# Design review: a minibinder for a Chitinophaga response regulator

The target is a response regulator receiver domain-containing protein from Chitinophaga.

Target sequence: MTVPDRKTLFLLIDDDDDDAYLFEEVLLQISPHVAFKCVANGKDALELLQAGNSDQPHIIFLDLNMPRMDGRECLMELKKNQQLQHIPVIIYTTSSHPNDIRQTLQNGALSFVTKPTNVKDLESILTTVVNHIDGNLSEALVGLKLSANMLNVVNTSNENGPIGRIQPFTHL

Starting binder sequence: SLYAQFREASSRALNLMFDTYDKFVEENKDSASEEERQEFFKFLVPEFSTWRREQLELVKKLTQ

Predicted starting complex, target first:
């Protein structure tokens, strides 16, 4: 068993207490050594992160549908802030609307994941993040296989190269 | 590197998925409901995700 030198900190931004409870229960069952914080809206999250008196999270899970400041606004504020923009953000929401997926990925989200309807999918997501928080996370998320009704759309990094061995996606 | 090629191909594929969706919306703007547009998108995403997983597996095999 490997214990990190510093506790990995997960931040969940979600106003749904039941979703937050389940998330925390599964996360700590997988890895009791991580730290977890939850805030109920984007405004409180930004105040917490900008105060400068607490450790920054290693990763943020962000719900889109919240009162006051919804997650779309929160994402934009996180990615505009030079001190916060490096923190990976996974959109974690019940929305499956194509515009939400496209806009959040364009605005800097690492991936867009629909909230699971079963615990096994949540376990798979959180295990993948815990195991790869120190590197290769986007590739690990690409390799993640979830139930057929789940959406998991990962933003892969911007390195250039010719497409010689990789077939282009041409489906339709 | 092959991983760099994968990441570039994956980004292009993501853009193509959304372009395909946009084309469907435009070609059917008078005939497809919002629900039908979303169902078409839900058809596209598994094709993209499966292709991407398969390419990542290929890259892993070729770099081991």
């Amino acid at each position: 068993m490997t214990v990190p030198d510093r506790k990995t900190l997960f931040l969940l931004i979600d106003d749904d207490d039941d979703d937050a409870y389940l998330f925390e229960e599964v996360l700590l069952q997988i890895s009791p050594h991580v730290a977890f914080k939850c805030v109920a809206n984007g405004k409180d999250a930004l105040e917490l992160l900008q105060a400068g008196n607490s450790d920054q999270p290693h990763i943020i899970f962000l719900d889109l549908n919240m009162p006051r400041m919804d997650g779309r606004e929160c994402l934009m504020e996180l990615k505009k802030n030079q001190q916060l923009q490096h923190i990976p953000v996974i959109i974690y929401t019940t929305s499956s609307h194509p515009n939400d997926i496209r806009q959040t990925l364009q605005n800097g989200a690492l991936s867009f994941v629909t909230k699971p309807t079963n615990v096994k999918d949540l376990e798979s997501i959180l295990t993948t993040v815990v195991n790869h928080i120190d590197g290769n996370l986007s590739e690990a998320l690409v390799g993640l296989k979830l139930s057929a009704n789940m959406l998991n759309v990962v933003n892969t990094s911007n390195e250039n190269g010719p497409i010689g061995r990789i077939q282009p996606f041409t489906h339709l | 590197s092959l991983y760099a090629q994968f990441r570039e191909a994956s980004s292009r594929a993501l853009n193509l998925m959304f372009d395909t969706y946009d084309k469907f919306v435009e070609e059917n703007k008078d005939s497809a409901s919002e629900e039908e547009r979303q169902e078409f998108f839900k058809f596209l995403v598994p094709e993209f995700s499966t292709w991407r997983r398969e390419q990542l597996e290929l890259v892993k095999k070729l770099t081991q």

Every structure and outcome described here is a computational prediction, not a measurement.

## 1. Positions 9 and 18

The first variant combines A to Q at position 9 with F to D at position 18, and ranks far worse than its parent, the starting design. In the parent's first helix, A9 rests on target I166 and F18 lies against target I101 and R102. The variant has no reliable pose. Putting a charge beside I101 may be costly, but the two substitutions cannot be separated. The parent stays.

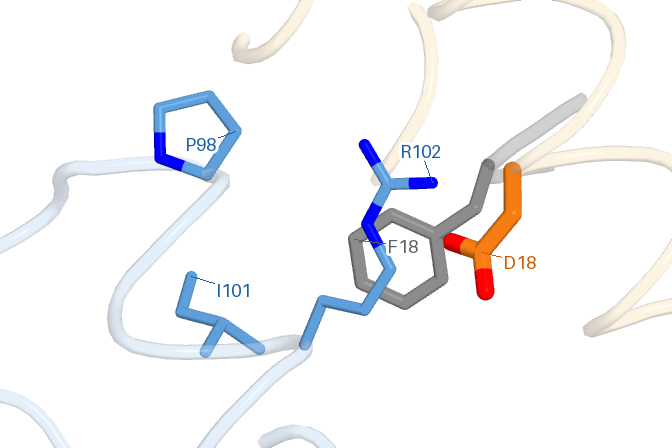
F to D at position 18, overlaid on the parent's pose near target P98, I101 and R102, with the old side chain gray, the new one orange and target residues blue. Throughout, dashed lines are the polar contacts of just the one model drawn; a bond that most other predictions lack is treated as absent in the text.

## 2. Positions 41 and 56

With F to M at position 41 and L to F at position 56, both in the second helix, the design scores below the parent. F41 covers target P98 and I101, whereas M41 reaches only P98. F56 keeps the leucine's partners, target E139 and V142. Losing I101 may outweigh new contacts with target S96, N152 and V153, though neither substitution is isolated. Both are dropped.

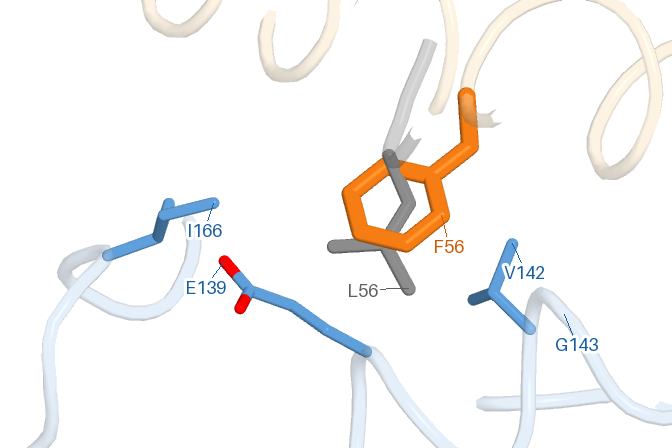
L to F at position 56, with target E139, V142, G143 and I166.

## 3. Position 53

R to D at position 53 is predicted to destabilize the complex greatly and is discarded. The long arginine lies along target G143 and K145, while aspartate only grazes V142 and G143. Binder S10 also loses its hydrogen bond to target T156, and binder R52 its packing on target V154. Reach seems to matter more here than a charge opposite to that of K145.

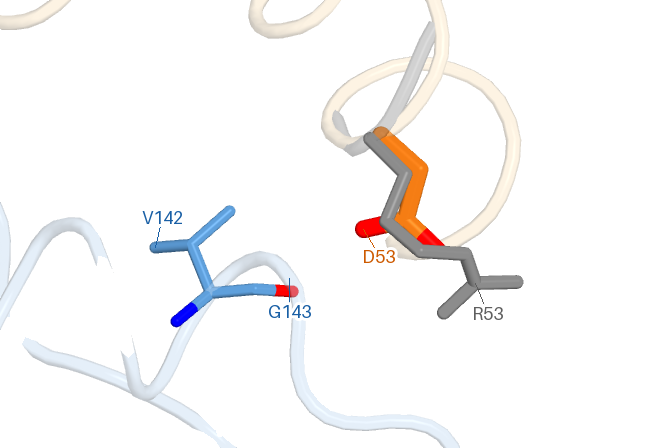
R to D at position 53 near target V142 and G143, with the parent overlaid on the new pose.

## 4. Position 18

Substituting F to Q at position 18 gives a variant that ranks worse. The binder adopts a different pose, in which Q18 hydrogen-bonds to target N118 and the backbone of V119, and packs against V119. This suggests that the phenyl ring on target I101 and R102 helps fix the original placement. F18 is retained.

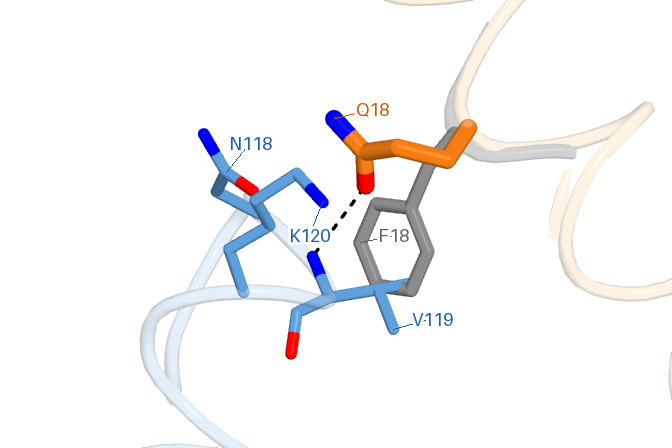
F to Q at position 18 near target N118, V119 and K120, with the parent overlaid on the new pose.

## 5. Position 38

Q to M at position 38 scores level with the parent. The glutamine, in the second helix, only brushes target H97 and P98. Methionine settles against S96 and P98, and binder S11 gains a hydrogen bond to target S157. These additions bring no clear advantage, so the parent stands.

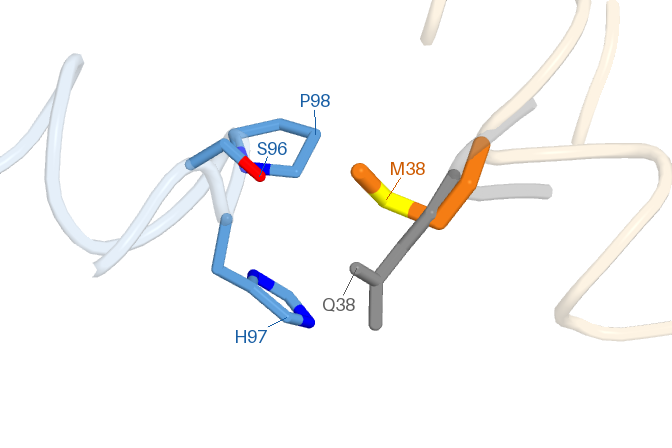
Q to M at position 38, with target S96, H97 and P98.

## 6. Position 40

The variant carrying F to L at position 40 scores far below the parent and is set aside. Neither side chain touches the target consistently, and binder L16 even gains packing on target P168, so the contacts do not explain the result. The ring may support the binder's own fold.

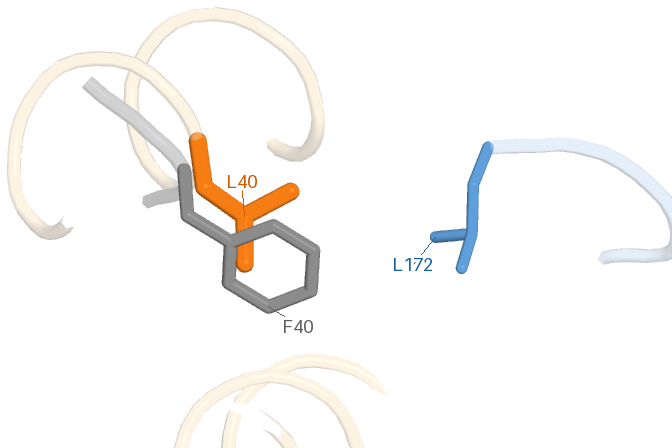
F to L at position 40, with target L172.

## 7. Positions 38 and 58

Pairing Q to M at position 38 with L to E at position 58 leaves the ranking essentially unchanged. M38 now packs against target H97 and P98, while E58 gives up the leucine's faint contact with target R165 and forms no salt bridge. The pose shifts, and binder N15 meets target I166. Both positions appear tolerant, but neither substitution is kept.

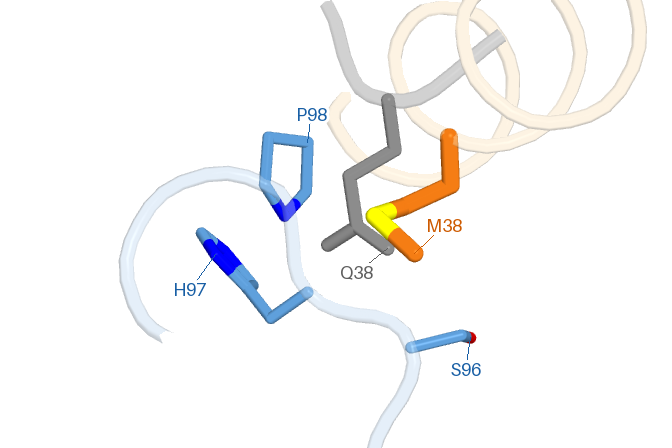
Q to M at position 38 in the double variant, with target S96, H97 and P98.

## 8. Positions 8 and 52

Together, E to Y at position 8 and R to K at position 52 are predicted to destabilize the complex. E8 skims target residues E159 to G161, whereas Y8 rests on G164. K52 keeps the arginine's contact with target V142 and its hydrogen bond to the V154 backbone, but no longer packs on V154. As the pose shifts, binder L14 reaches target L105 and binder S10 loses its bond to target T156. Neither substitution can be singled out, and the parent remains.

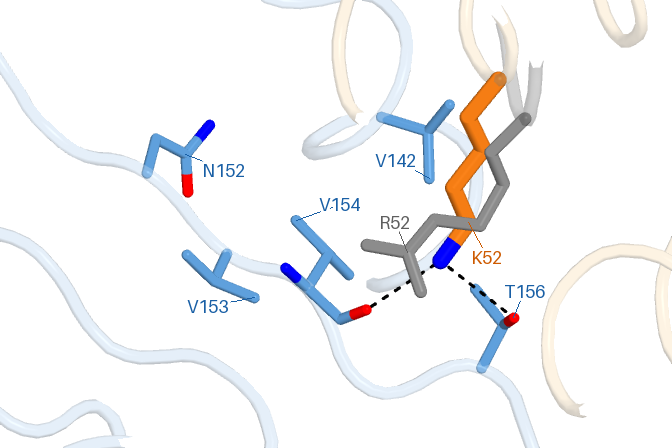
R to K at position 52, with target V142, N152, V153, V154 and T156.

## 9. Position 48

F to W at position 48 ranks worse and is not carried forward. The larger ring keeps the contact with target F169 and adds one with V153, so no lost contact accounts for the outcome. The indole may simply fit this space less comfortably.

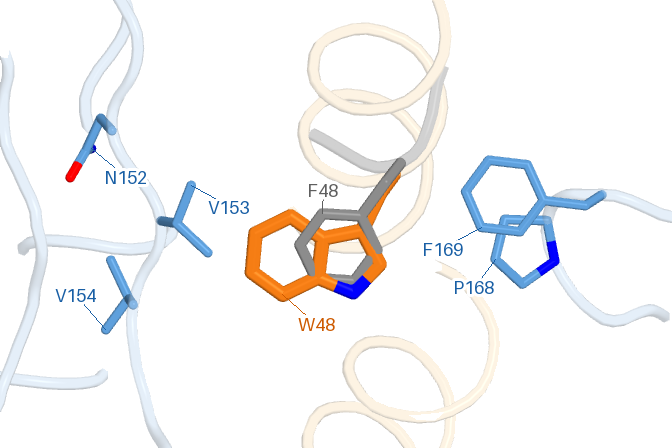
F to W at position 48, with target N152, V153, V154, P168 and F169.

## 10. Positions 3 and 11

The combination of Y to R at position 3 and S to N at position 11 scores above the parent. Y3 only packs against target E139, and R3 adds a salt bridge to it. S11 hydrogen-bonds to the target T156 backbone, whereas N11, in a shifted pose, packs against both T156 and S157 and bonds to their backbones and side chains. Charge pairing and an amide suited to a polar loop could each contribute. This variant becomes the parent.

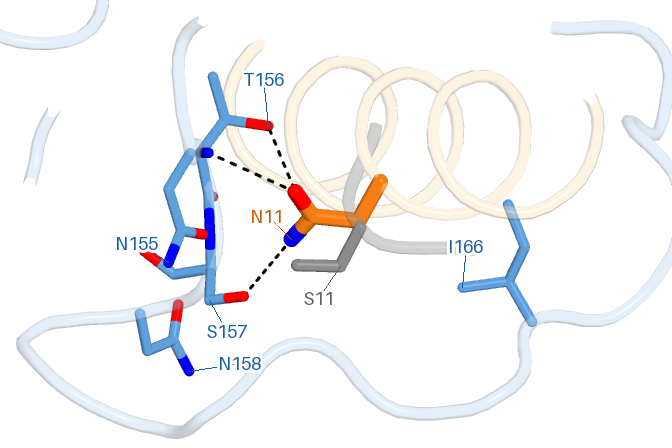
S to N at position 11, with target N155, T156, S157, N158 and I166.

## 11. Positions 18 and 52

F to Y at position 18 with R to W at position 52 ranks far worse than the new parent, and no dependable pose emerges. One substitution adds a hydroxyl to the ring facing target I101 and R102. The other puts a rigid indole where a flexible chain reaches the target V154 backbone. Either could be responsible, and both are dropped.

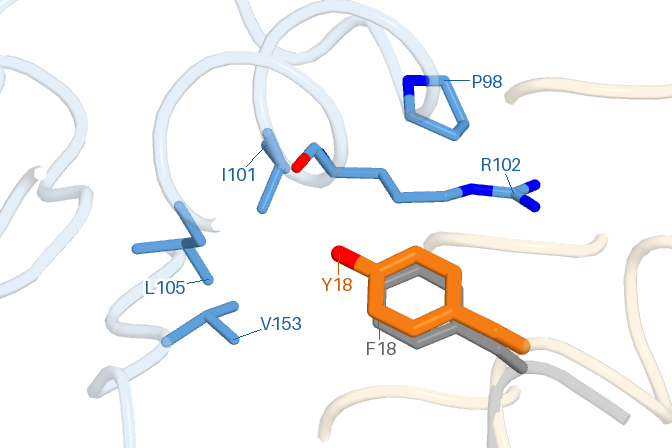
F to Y at position 18, with target P98, I101, R102, L105 and V153.

## 12. Positions 11 and 12

Combining N to Q at position 11 with R to Y at position 12 has no clear effect on predicted stability. The longer amide still bonds to target T156 and the S157 backbone, and also reaches N155. R12 has only glancing contact with target Q167 and F169, and Y12 has no lasting partner. The loop seems to accept either amide, and the parent is unchanged.

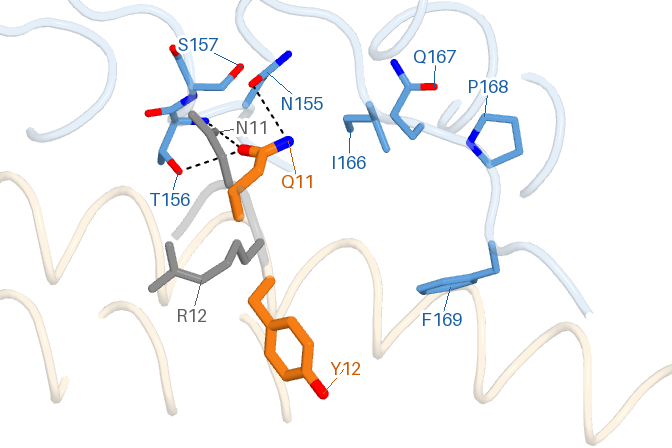
N to Q at position 11 and R to Y at position 12, with target N155 to S157 and I166 to F169.

## 13. Position 18

V to replace the aromatic side chain, F to V at position 18, scores far below the parent and leaves the binder's placement uncertain. Valine is nonpolar but short and branched, and probably cannot span target I101 and R102 as the ring does. Hydrophobicity alone appears insufficient, so F18 stays.

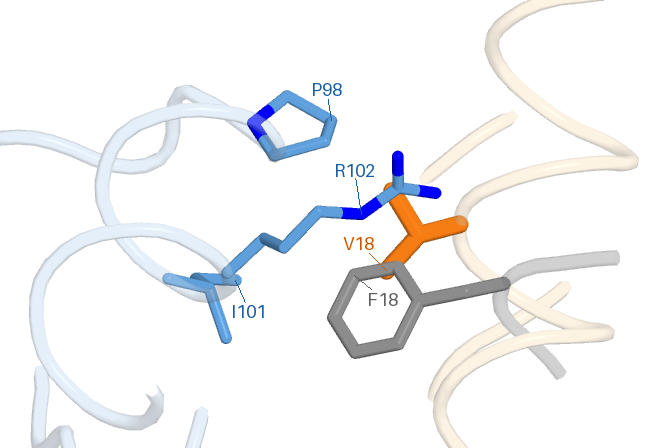
F to V at position 18, with target P98, I101 and R102.

## 14. Position 41

A large destabilization of the complex is predicted for F to H at position 41, which yields no trustworthy pose. Histidine keeps a flat ring, but it is smaller and polar, a likely mismatch for target P98 and I101. Along with the methionine variant, this suggests a need for a broad nonpolar face. F41 is kept.

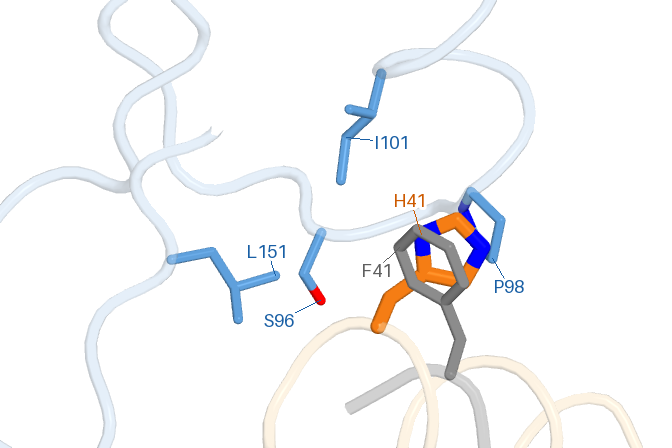
F to H at position 41, overlaid on the parent's pose near target S96, P98, I101 and L151.

## 15. Position 52

R to Q at position 52 is predicted to stabilize the complex. Glutamine keeps the contact with target V142 and the hydrogen bond to the V154 backbone, while giving up packing on V154. Binder L14 gains target L105 and N155, and binder F48 gains target V153, although binder R7 and S10 lose hydrogen bonds to target T156. A shorter, neutral side chain may let the helices settle more closely against this strand. The variant becomes the parent.

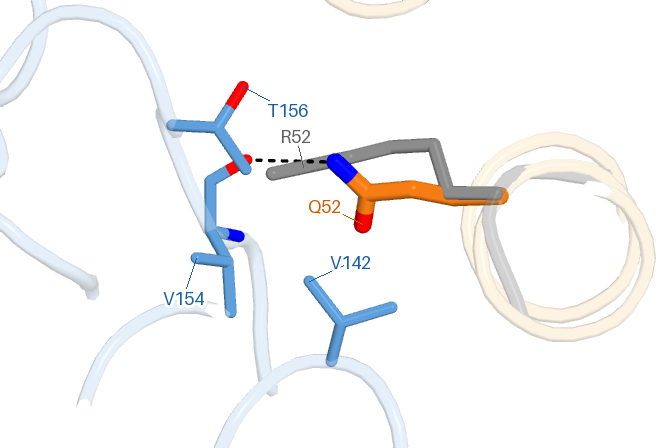
R to Q at position 52, with target V142, V154 and T156.

## 16. Position 7

With R to K at position 7, the variant ranks about even with the parent. R7 now has only marginal contact with target T156, and lysine instead forms a salt bridge with target E159. Such a pair may be too exposed to add much, and R7 remains.

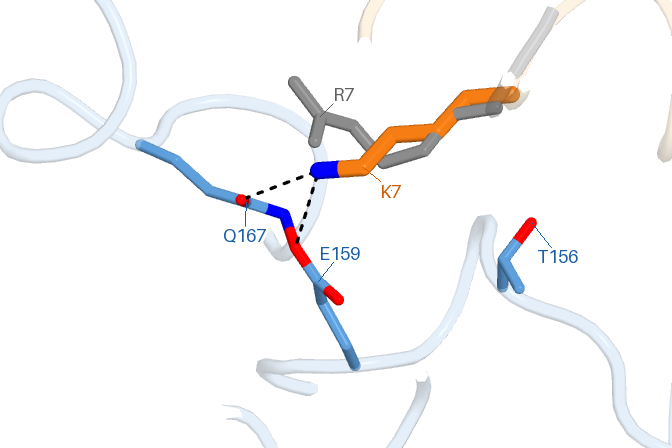
R to K at position 7, with target T156, E159 and Q167.

## 17. Position 21

Y to F at position 21 scores below the parent and is not kept. Both rings sit on target P98, but binder Q38 loses its contact with that proline, while binder R7 regains packing on target T156. The hydroxyl makes no evident bond to the target, so its contribution may be indirect.

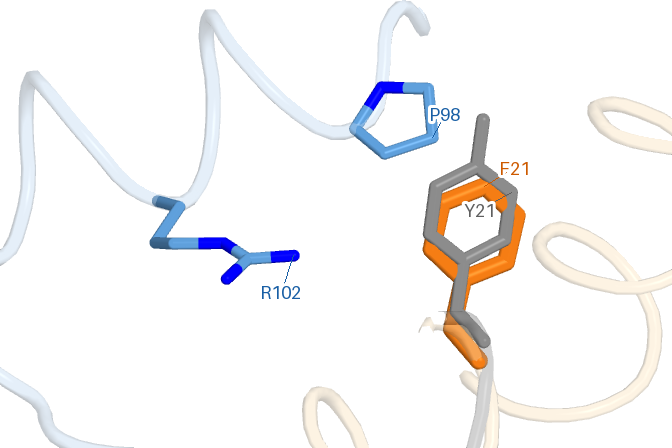
Y to F at position 21, with target P98 and R102.

## 18. Position 18

On its own, F to Y at position 18 ranks worse. Y18 hydrogen-bonds to the backbone of target P98 and R102 and packs against both, but leaves I101. Binder L14 also loses target L105, while binder R7 gains packing on target T156. The new bonds apparently do not repay the lost nonpolar contact, and the parent stands.

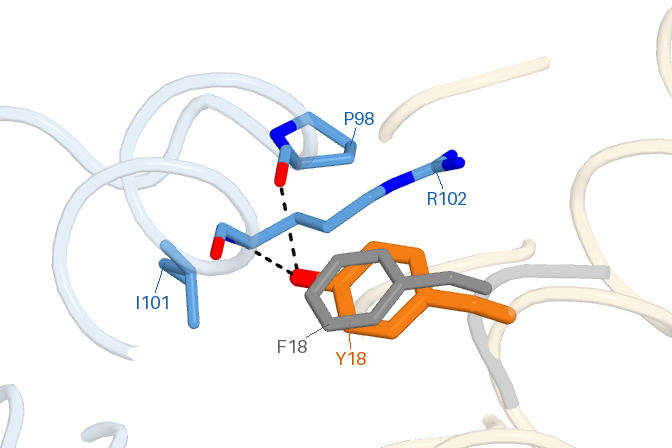
F to Y at position 18, with target P98, I101 and R102.

## The best design

Variant 15 is the best overall, ranking far better than the start with a confidently predicted interface. It carries Y to R at position 3, S to N at position 11 and R to Q at position 52.

Final binder sequence: SLRAQFREASNRALNLMFDTYDKFVEENKDSASEEERQEFFKFLVPEFSTWQREQLELVKKLTQ

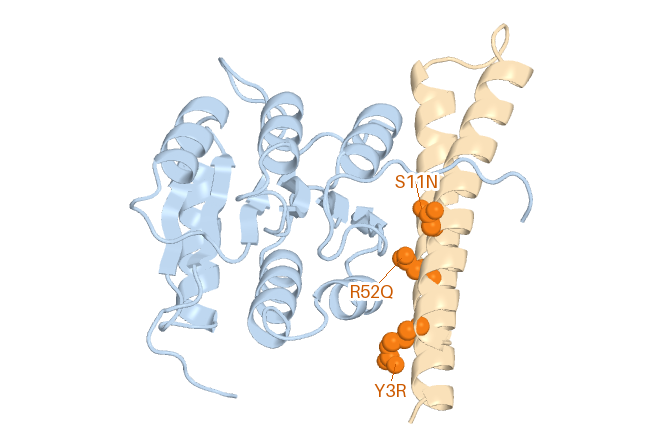
The final complex, with the target pale blue, the binder pale orange and the side chains that differ from the start as orange spheres.

## What the predictions favor

On the target helix spanning P98 to L105, the predictions favor phenylalanine at binder positions 18 and 41, both covering I101. Binder L14, Y21 and Q38 extend the packing, while binder D22 pairs with target R102 and binder E34 bonds to target H97.

Along the target strand from L151 to V154, they favor nonpolar V45 and F48 on the binder, with S49 and a neutral Q52 bonding to the target backbone. Around target E139 to K145, the binder supplies a positive R3, a long R53 and a nonpolar L56. An amide at position 11 suits the target T156 loop, though it was introduced together with R3 and is not among the final model's main contacts.

The predictions argue against smaller or more polar residues at binder positions 18 and 41, aspartate at 53, tryptophan at 48, phenylalanine at 21 and leucine at 40. Extra contacts at positions 7 and 38 bring no clear gain, so preserving the nonpolar packing comes first.